Biochemist: The target is the Transferrin-binding protein B C-lobe/N-lobe beta barrel domain-containing protein from Gammaproteobacteria.

Target sequence: MKIAQLSWISAAMLGLSSLAHAGFDGAISKEEHRQVGESQVWVPFIHSKGKAGIGSTGGKRVDFDGLTVFASQNGEVYTSGSDHNNSKYVFSQVAGQDIWFGEWSSGSSNGQANDRAVYYVGDDTGTTVPTSGSATYTVAGINNGATLAGQFTADFAAQKLNGSLSNSNLAIHLYNNNINAATAEFSGTAVANGLKIGQSQGHFFGADAAFLAGFAKFAGDSTLDTAFGGSKN

Starting nanobody, numbered sequentially: EVQLVESGGGLVQPGGSLRLSCTASGMISSIYAMGWYRQAPGNQRELAATILSNGRTFYADSVKGRFTISRDKNTVYLQMNSLKPEDTAVYYCHLFDPDLDRDNGEYWGQGTQVTVSS

Structure prediction before any mutation:
Amino acid sequence: MKIAQLSWISAAMLGLSSLAHAGFDGAISKEEHRQVGESQVWVPFIHSKGKAGIGSTGGKRVDFDGLTVFASQNGEVYTSGSDHNNSKYVFSQVAGQDIWFGEWSSGSSNGQANDRAVYYVGDDTGTTVPTSGSATYTVAGINNGATLAGQFTADFAAQKLNGSLSNSNLAIHLYNNNINAATAEFSGTAVANGLKIGQSQGHFFGADAAFLAGFAKFAGDSTLDTAFGGSKN
Amino acid sequence: EVQLVESGGGLVQPGGSLRLSCTASGMISSIYAMGWYRQAPGNQRELAATILSNGRTFYADSVKGRFTISRDKNTVYLQMNSLKPEDTAVYYCHLFDPDLDRDNGEYWGQGTQVTVSS
């Protein structure tokens, strides 16, 4: 397992460097081409620093708010195409917060995507997670440009997250994901269509775990990789 | 290597017009944003106008309605009408693409002087 996965970096964020600098938490399923984190570029009218963002690995990150200027929008989903050096972004915002989730793919105009990644990133400022009670979340997802919908249940007393999201072609279930209230992370098993076992991971955001975002990834078939985000009911 | 070649500056009377152009050449397959910044003596460099890869344009309030930015392939133009003495500055062509590389993704021209005086 490469340390390059942000969930391992987020587990290492029990170290002070992550908490001291960013106020942001996020992960991406493949770090070969893209990275998520605090935005680093200011372009008047377009991009701001200090927001949740994405960029080329080794390069500079731009904020997602700014990427919407380049995107078309269908409902809650933004699509930004080949105008960015053959990078395609499909992403959504969680409840108007600086919390974003979605996918990136490389591809030419001929429709061939040679790689893809799913991600989430959000402003972690003021995030707290309960250690008692429970809550449900309305959750939306993105997979290969299509949307999914569902519900998660967080049992904060047991520190477990369960639930599912689906559309007509794909159902993703999270099974007994572990919540770490100190880091606001969750991780565990995801299953696609009752057949393919993968890993889920993510983060709660906001006071009293008001929001969440994350993804499920499937090492044997990355076409199943799904990003999601949601709000507490 | 990206190169920006600017032209069109000069001396003009108040109320006059100038047209700046800037051509980008080198290893550029796509362009995220191109535009014009300006810097008067003693001031910070500020955006005047920018045009995005999807054709959207943005202007500083101080030039809105008087300046028009446009692009034809790798060349960006700034049509400056109703020029005022306050428009006197060095105008820098700017190219930005955060996906280009590890060199900050920014490129600047050498600057061209615009002087508006009676």
């Amino acid at each position: 397992m490469k340390i390059a996965q942000l969930s391992w970096i987020s587990a290492a964020m029990l170290g002070l460097s992550s908490l001291a600098h960013a106020g942001f938490d996020g992960a991406i399923s493949k770090e070969e081409h893209r990275q998520v984190g605090e935005s680093q570029v200011w372009v008047p009218f377009i991009h701001s620093k200090g927001k949740a963002g994405i960029g080329s690995t080794g390069g500079k990150r731009v904020d997602f708010d700014g990427l919407t200027v380049f995107a078309s929008q269908n409902g809650e989903v933004y699509t930004s195409g080949s105008d960015h050096n053959n990078s395609k972004y499909v992403f959504s915002q969680v409840a108007g917060q600086d919390i974003w989730f979605g996918e990136w793919s490389s591809g030419s105009s001929n429709g061939q995507a040679n790689d893809r990644a799913v991600y989430y990133v959000g402003d972690d400022t003021g995030t707290t997670v309960p250690t008692s009670g429970s809550a449900t979340y309305t959750v939306a997802g993105i997979n290969n440009g299509a949307t999914l919908a569902g519900q998660f249940t967080a049992d904060f007393a047991a520190q477990k997250l369960n639930g599912s999201l689906s559309n007509s072609n794909l159902a993703i279930h999270l099974y007994n994901n572990n919540i770490n209230a100190a880091t606001a992370e969750f991780s565990g098993t995801a299953v696609a269509n009752g057949l393919k076992i993968g890993q889920s991971q993510g983060h709660f955001f906001g006071a009293d775990a008001a929001f969440l975002a994350g993804f499920a990834k499937f090492a044997g078939d990355s076409t199943l990789d799904t990003a999601f985000g949601g709000s507490k009911n | 290597e990206v190169q920006l070649v600017e032209s069109g500056g000069g001396l003009v009377q108040p109320g006059g017009s100038l047209r700046l152009s800037c051509t980008a050449s080198g290893m550029i397959s796509s362009i995220y944003a191109m535009g014009w910044y300006r810097q008067a003596p003693g001031n910070q460099r500020e955006l005047a106008a920018t045009i995005l890869s999807n054709g959207r344009t943005f202007y500083a309030d101080s030039v809105k309605g008087r300046f028009t930015i446009s692009r034809d392939k790798n060349t960006v133009y700034l049509q400056m009408n109703s020029l005022k003495p306050e428009d006197t500055a060095v105008y820098y062509c700017h190219l930005f693409d955060p996906d280009l590389d590890r060199d900050n993704g920014e490129y600047w021209g050498q600057g061209t002087q615009v002087t508006v005086s009676s």

Structural biologist: All structures and binding effects here are model predictions, and experiments might show otherwise.

Biochemist: The binder's Tyr32 hydrogen-bonds to target His47 and packs against His47, Phe70 and His84. Its Asn54 hydrogen-bonds to the target's Val69 backbone, and Tyr59 grazes Phe45. How would Tyr32 to Leu, Asn54 to Leu and Tyr59 to Met together change engagement?

Structural biologist: They greatly weaken predicted engagement, leaving no reliable pose. Leucine side chains cannot make those hydrogen bonds, which may matter, but no single mutation can be blamed.

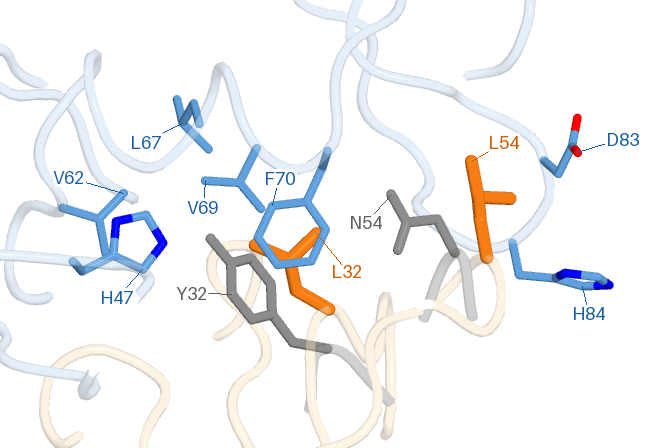
Tyr32 to Leu and Asn54 to Leu near target His47, Val69, Phe70 and His84, with old side chains gray, new ones orange and target residues blue. Here and below, any dashes link polar atoms that lie close in one sampled model; the text counts only contacts that most of the models share.

Biochemist: The binder's Phe58, in CDR2, rests against target Phe45 and Val69. Can the Phe58 to Pro variant out-bind the starting design?

Structural biologist: No, it is predicted to fall far short, with no dependable placement. Proline removes the aromatic ring from a hydrophobic patch and may also distort the backbone.

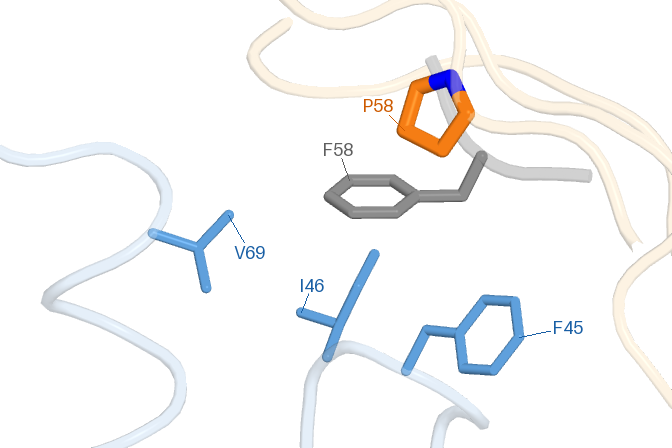
Phe58 to Pro beside target Phe45, Ile46 and Val69.

Biochemist: Does binder Tyr32 to Glu alone cost us anything, given the tyrosine's contacts with target His47, Phe70 and His84?

Structural biologist: Yes, predicted binding drops. Glu32 keeps only Phe70, and binder Arg56 stops packing on target Val69. New contacts from binder Tyr37 to Pro44 and Phe96 to His47 don't compensate. A carboxylate is probably a poor substitute among these rings.

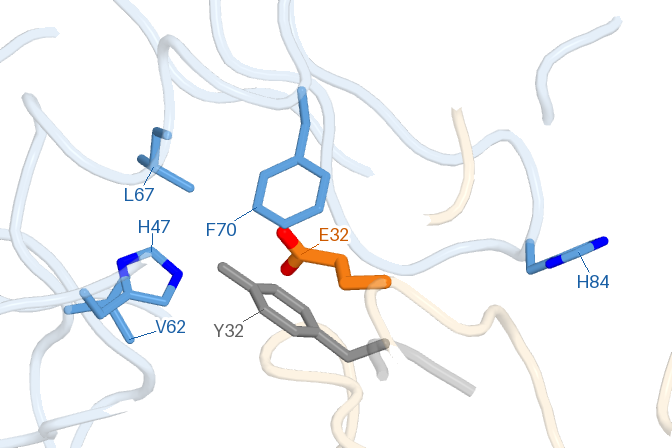
Tyr32 to Glu near target His47, Phe70 and His84.

Biochemist: The binder's Ile31, in CDR1, makes no lasting target contact. Is it correct to say that Ile31 to Pro outperforms the starting design?

Structural biologist: Correct, it does in the predictions, and becomes the current lead. Pro31 makes no lasting contact either, though binder Asp99 gains a hydrogen bond to target His84. Proline may steady the loop, an indirect effect the contacts cannot establish.

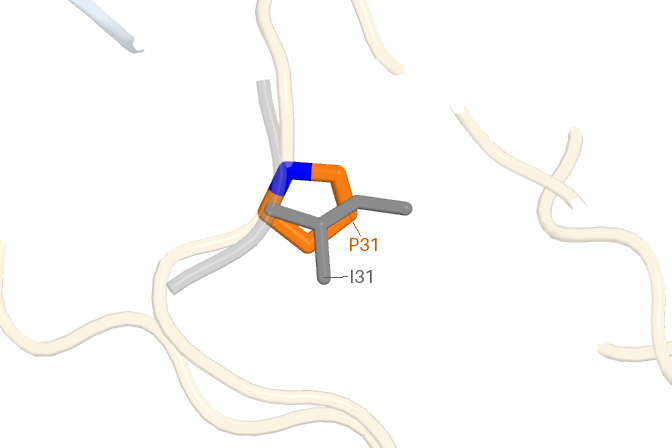
Ile31 to Pro, with no target residue near enough to draw.

Biochemist: In this lead, CDR3's Phe96 lies against target Val41, Val43 and Val62. Is the Phe96 to Lys variant going to bind worse?

Structural biologist: Yes, it is predicted to be worse. Lys96 only brushes Val41 and Val43, probably leaving the valines without enough hydrophobic cover in this pose.

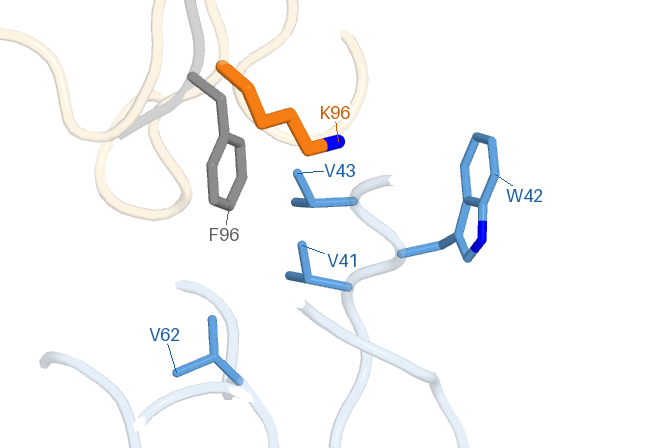
Phe96 to Lys beside target Val41, Val43 and Val62.

Biochemist: What's the binding outcome of binder Phe58 to Tyr, at the contact with target Phe45 and Val69?

Structural biologist: A large predicted reduction, with no trustworthy pose. Only a hydroxyl is added, so the site may lack room or a partner for a polar group.

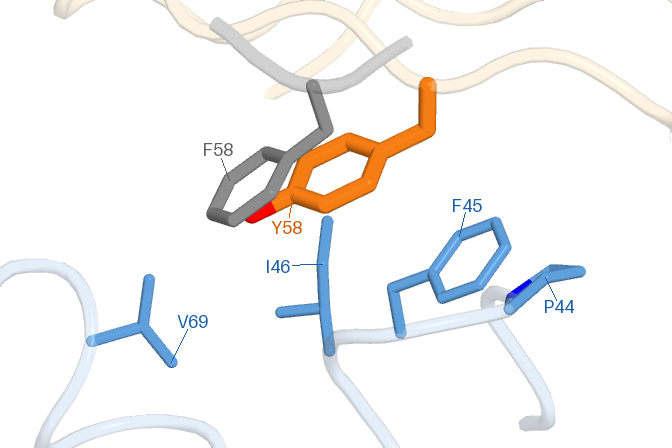
Phe58 to Tyr near target Pro44, Phe45, Ile46 and Val69.

Biochemist: CDR3's Asn104 leans on target Lys60. How would Asn104 to Phe change engagement?

Structural biologist: It sharply weakens modelled engagement. Phe104 still meets Lys60, and binder Leu52 gains contact with target Val69, so the contacts don't explain the drop.

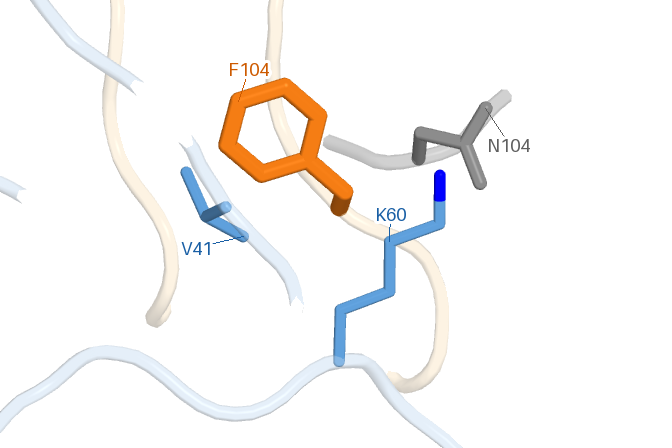
Asn104 to Phe beside target Val41 and Lys60.

Biochemist: Can binder Phe58 to Asp, replacing the ring against target Phe45 and Val69, out-bind the current lead?

Structural biologist: No, it falls far short in the predictions. The binder adopts a different pose, with Asp58 touching only Phe45. A small, charged side chain probably suits this greasy patch poorly.

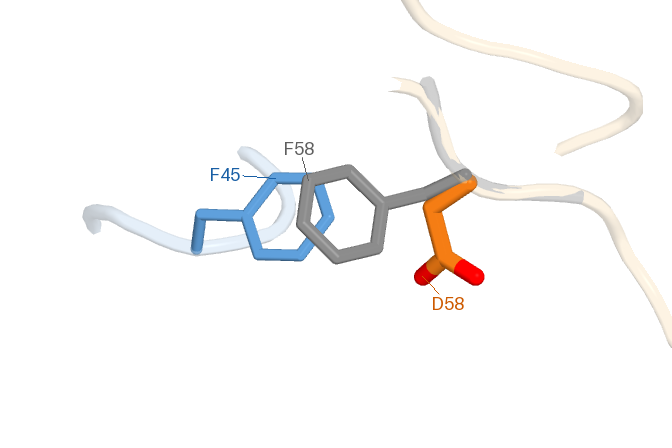
Phe58 to Asp near target Phe45, with the old binder overlaid on the new pose.

Biochemist: CDR2's Ser53 just skims target Phe70 and Asp83. Does Ser53 to Asn cost us anything?

Structural biologist: Yes, a great deal of predicted binding. Asn53 skims Phe70 and Gly81. Binder Tyr32 and Asp99 lose their contacts with target His84, while Leu100 picks up His84 and Asp97 hydrogen-bonds to Ser82. The larger side chain may be nudging neighbouring loops.

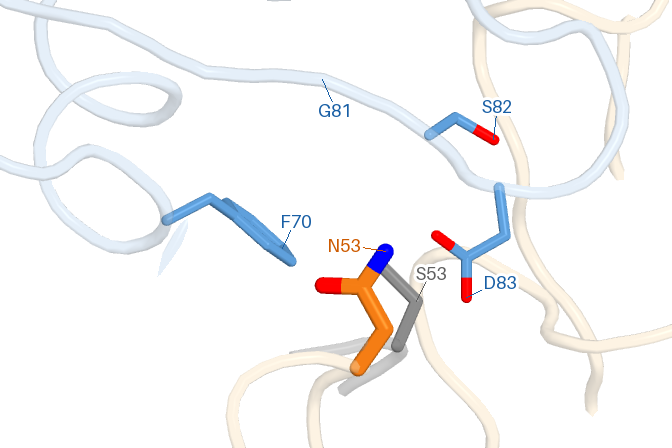
Ser53 to Asn near target Phe70, Gly81, Ser82 and Asp83.

Biochemist: The binder's Phe58 touches target Phe45 and Val69, Phe96 the three valines, and Asn104 Lys60. Is it correct that combining Phe58 to Tyr, Phe96 to Lys and Asn104 to Phe outperforms the current lead?

Structural biologist: Incorrect, it is predicted to underperform badly, and no credible pose emerges. Each mutation is unfavorable alone in this lead, and combining them brings no rescue.

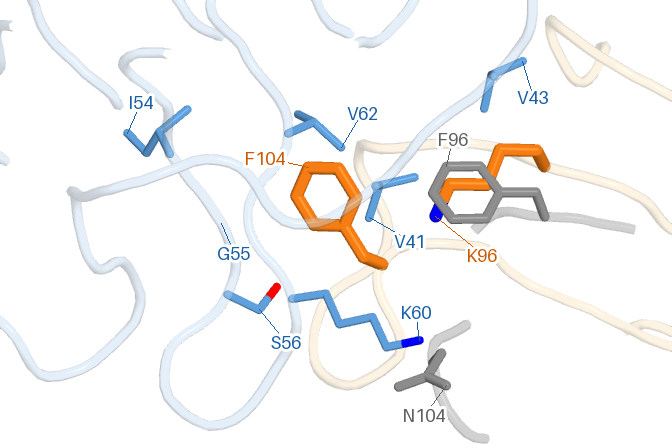
Phe96 to Lys and Asn104 to Phe near target Val41, Val43, Lys60 and Val62.

Biochemist: The binder's Ser30 grazes target Asp83 and His84, Pro98 contacts Val62, and Asn104 contacts Lys60. Is a variant with Ser30 to Arg, Pro98 to Leu and Asn104 to Phe going to bind worse?

Structural biologist: No, it is predicted to bind better, and all three carry forward into the current lead. The pose shifts. Arg30 forms a salt bridge and backbone hydrogen bonds with Asp83, Leu98 meets Phe70, and Phe104 spans Val41, Lys60 and Val62. Binder Pro31 now reaches target Phe70 and Ser82, while Tyr32 leaves His47 and Phe70.

Charge pairing and hydrophobic packing plausibly both help, though the credit belongs to the set. Phe104, so costly alone, apparently depends on its companions.

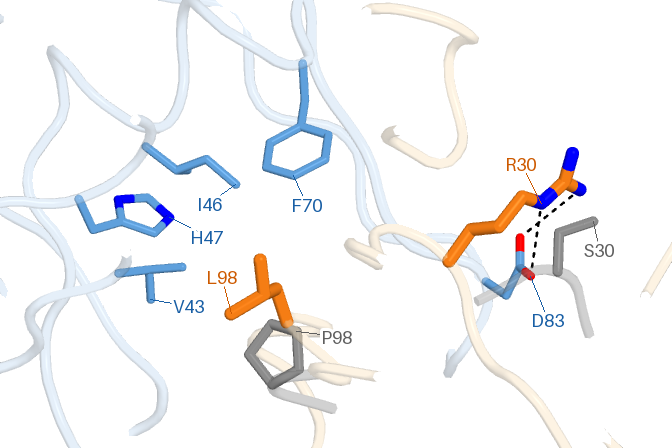
Ser30 to Arg and Pro98 to Leu near target Phe70 and Asp83, with the old binder overlaid on the new pose.

Biochemist: CDR2's Arg56 packs against target Val69 and hydrogen-bonds to its backbone. What's the binding outcome of Arg56 to Lys?

Structural biologist: No meaningful predicted shift, so the lead keeps arginine. Lys56 retains the hydrogen bond without the packing, suggesting that the packing adds little.

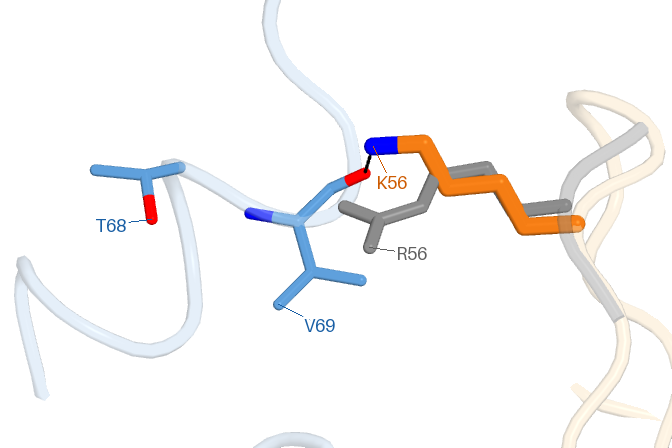
Arg56 to Lys beside target Thr68 and Val69.

Biochemist: How would binder Arg30 to Leu change engagement, given the arginine's salt bridge and backbone bonds to target Asp83?

Structural biologist: It weakens predicted engagement. Leu30 lies against Asp83, His84 and Asn85 but makes none of those bonds. Binder Pro31 also loses target Ser82, and Asp99 and Asp101 lose contacts with His84. This polar loop seems to prefer a charge partner to nonpolar packing.

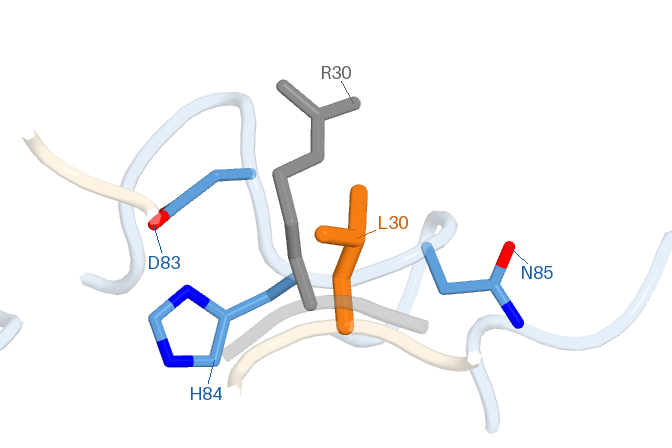
Arg30 to Leu beside target Asp83, His84 and Asn85.

Biochemist: The binder's Phe96 now contacts only target Val43. Can Phe96 to Lys out-bind the current lead?

Structural biologist: Yes, the predictions say it can, making it the new lead. Lys96 still packs against Val43, while binder Arg102 loses target His84. With Phe104 covering Val41 and Val62, the ring at 96 is probably dispensable, unlike in the earlier pose. The contacts don't explain why lysine is actually preferred.

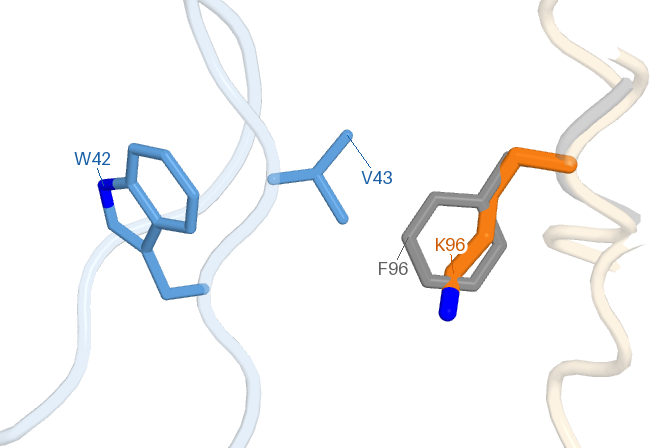
Phe96 to Lys beside target Trp42 and Val43.

Biochemist: Which design is best overall?

Structural biologist: That one, carrying Ser30 to Arg, Ile31 to Pro, Phe96 to Lys, Pro98 to Leu and Asn104 to Phe. It is predicted to bind far better than the start, with a confidently modelled interface.

Final sequence: EVQLVESGGGLVQPGGSLRLSCTASGMISRPYAMGWYRQAPGNQRELAATILSNGRTFYADSVKGRFTISRDKNTVYLQMNSLKPEDTAVYYCHLKDLDLDRDFGEYWGQGTQVTVSS

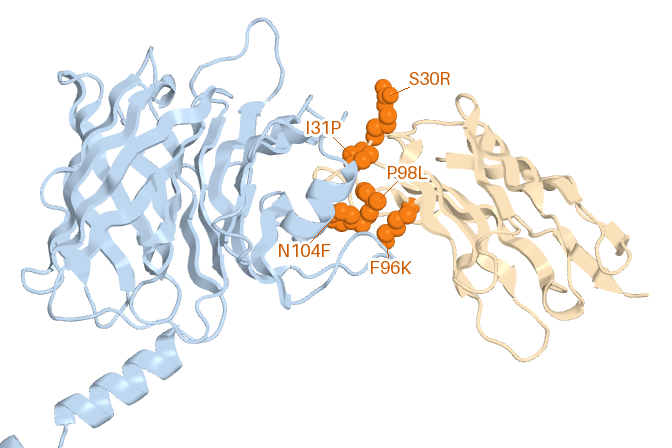
The whole final complex, with the target pale blue, the binder pale orange and side chains that differ from the start as orange spheres.

Biochemist: So what does this target want from a binder?

Structural biologist: The predictions favor hydrophobic cover supported by polar anchors. Binder Phe58 and Leu47 cover target Phe45, while Pro31, Leu52 and Leu98 surround Phe70. Phe104 covers Val41, Lys60 and Val62, Leu100 meets Ile54 and Val62, and Lys96 rests on Val43.

The anchors are salt bridges from binder Arg30 to target Asp83 and binder Asp101 to target Arg34, plus hydrogen bonds from Asn54 and Arg56 to the target's Val69 backbone. Lysine also serves at 56.

On the binder, the predictions disfavor Pro, Tyr or Asp at 58, Asn at 53, Leu at 30 and, in the starting pose, Glu at 32. Phe104 and Lys96 depend on context: each hurts when added alone in the earlier pose, and they are favored only in designs that also carry Arg30 and Leu98.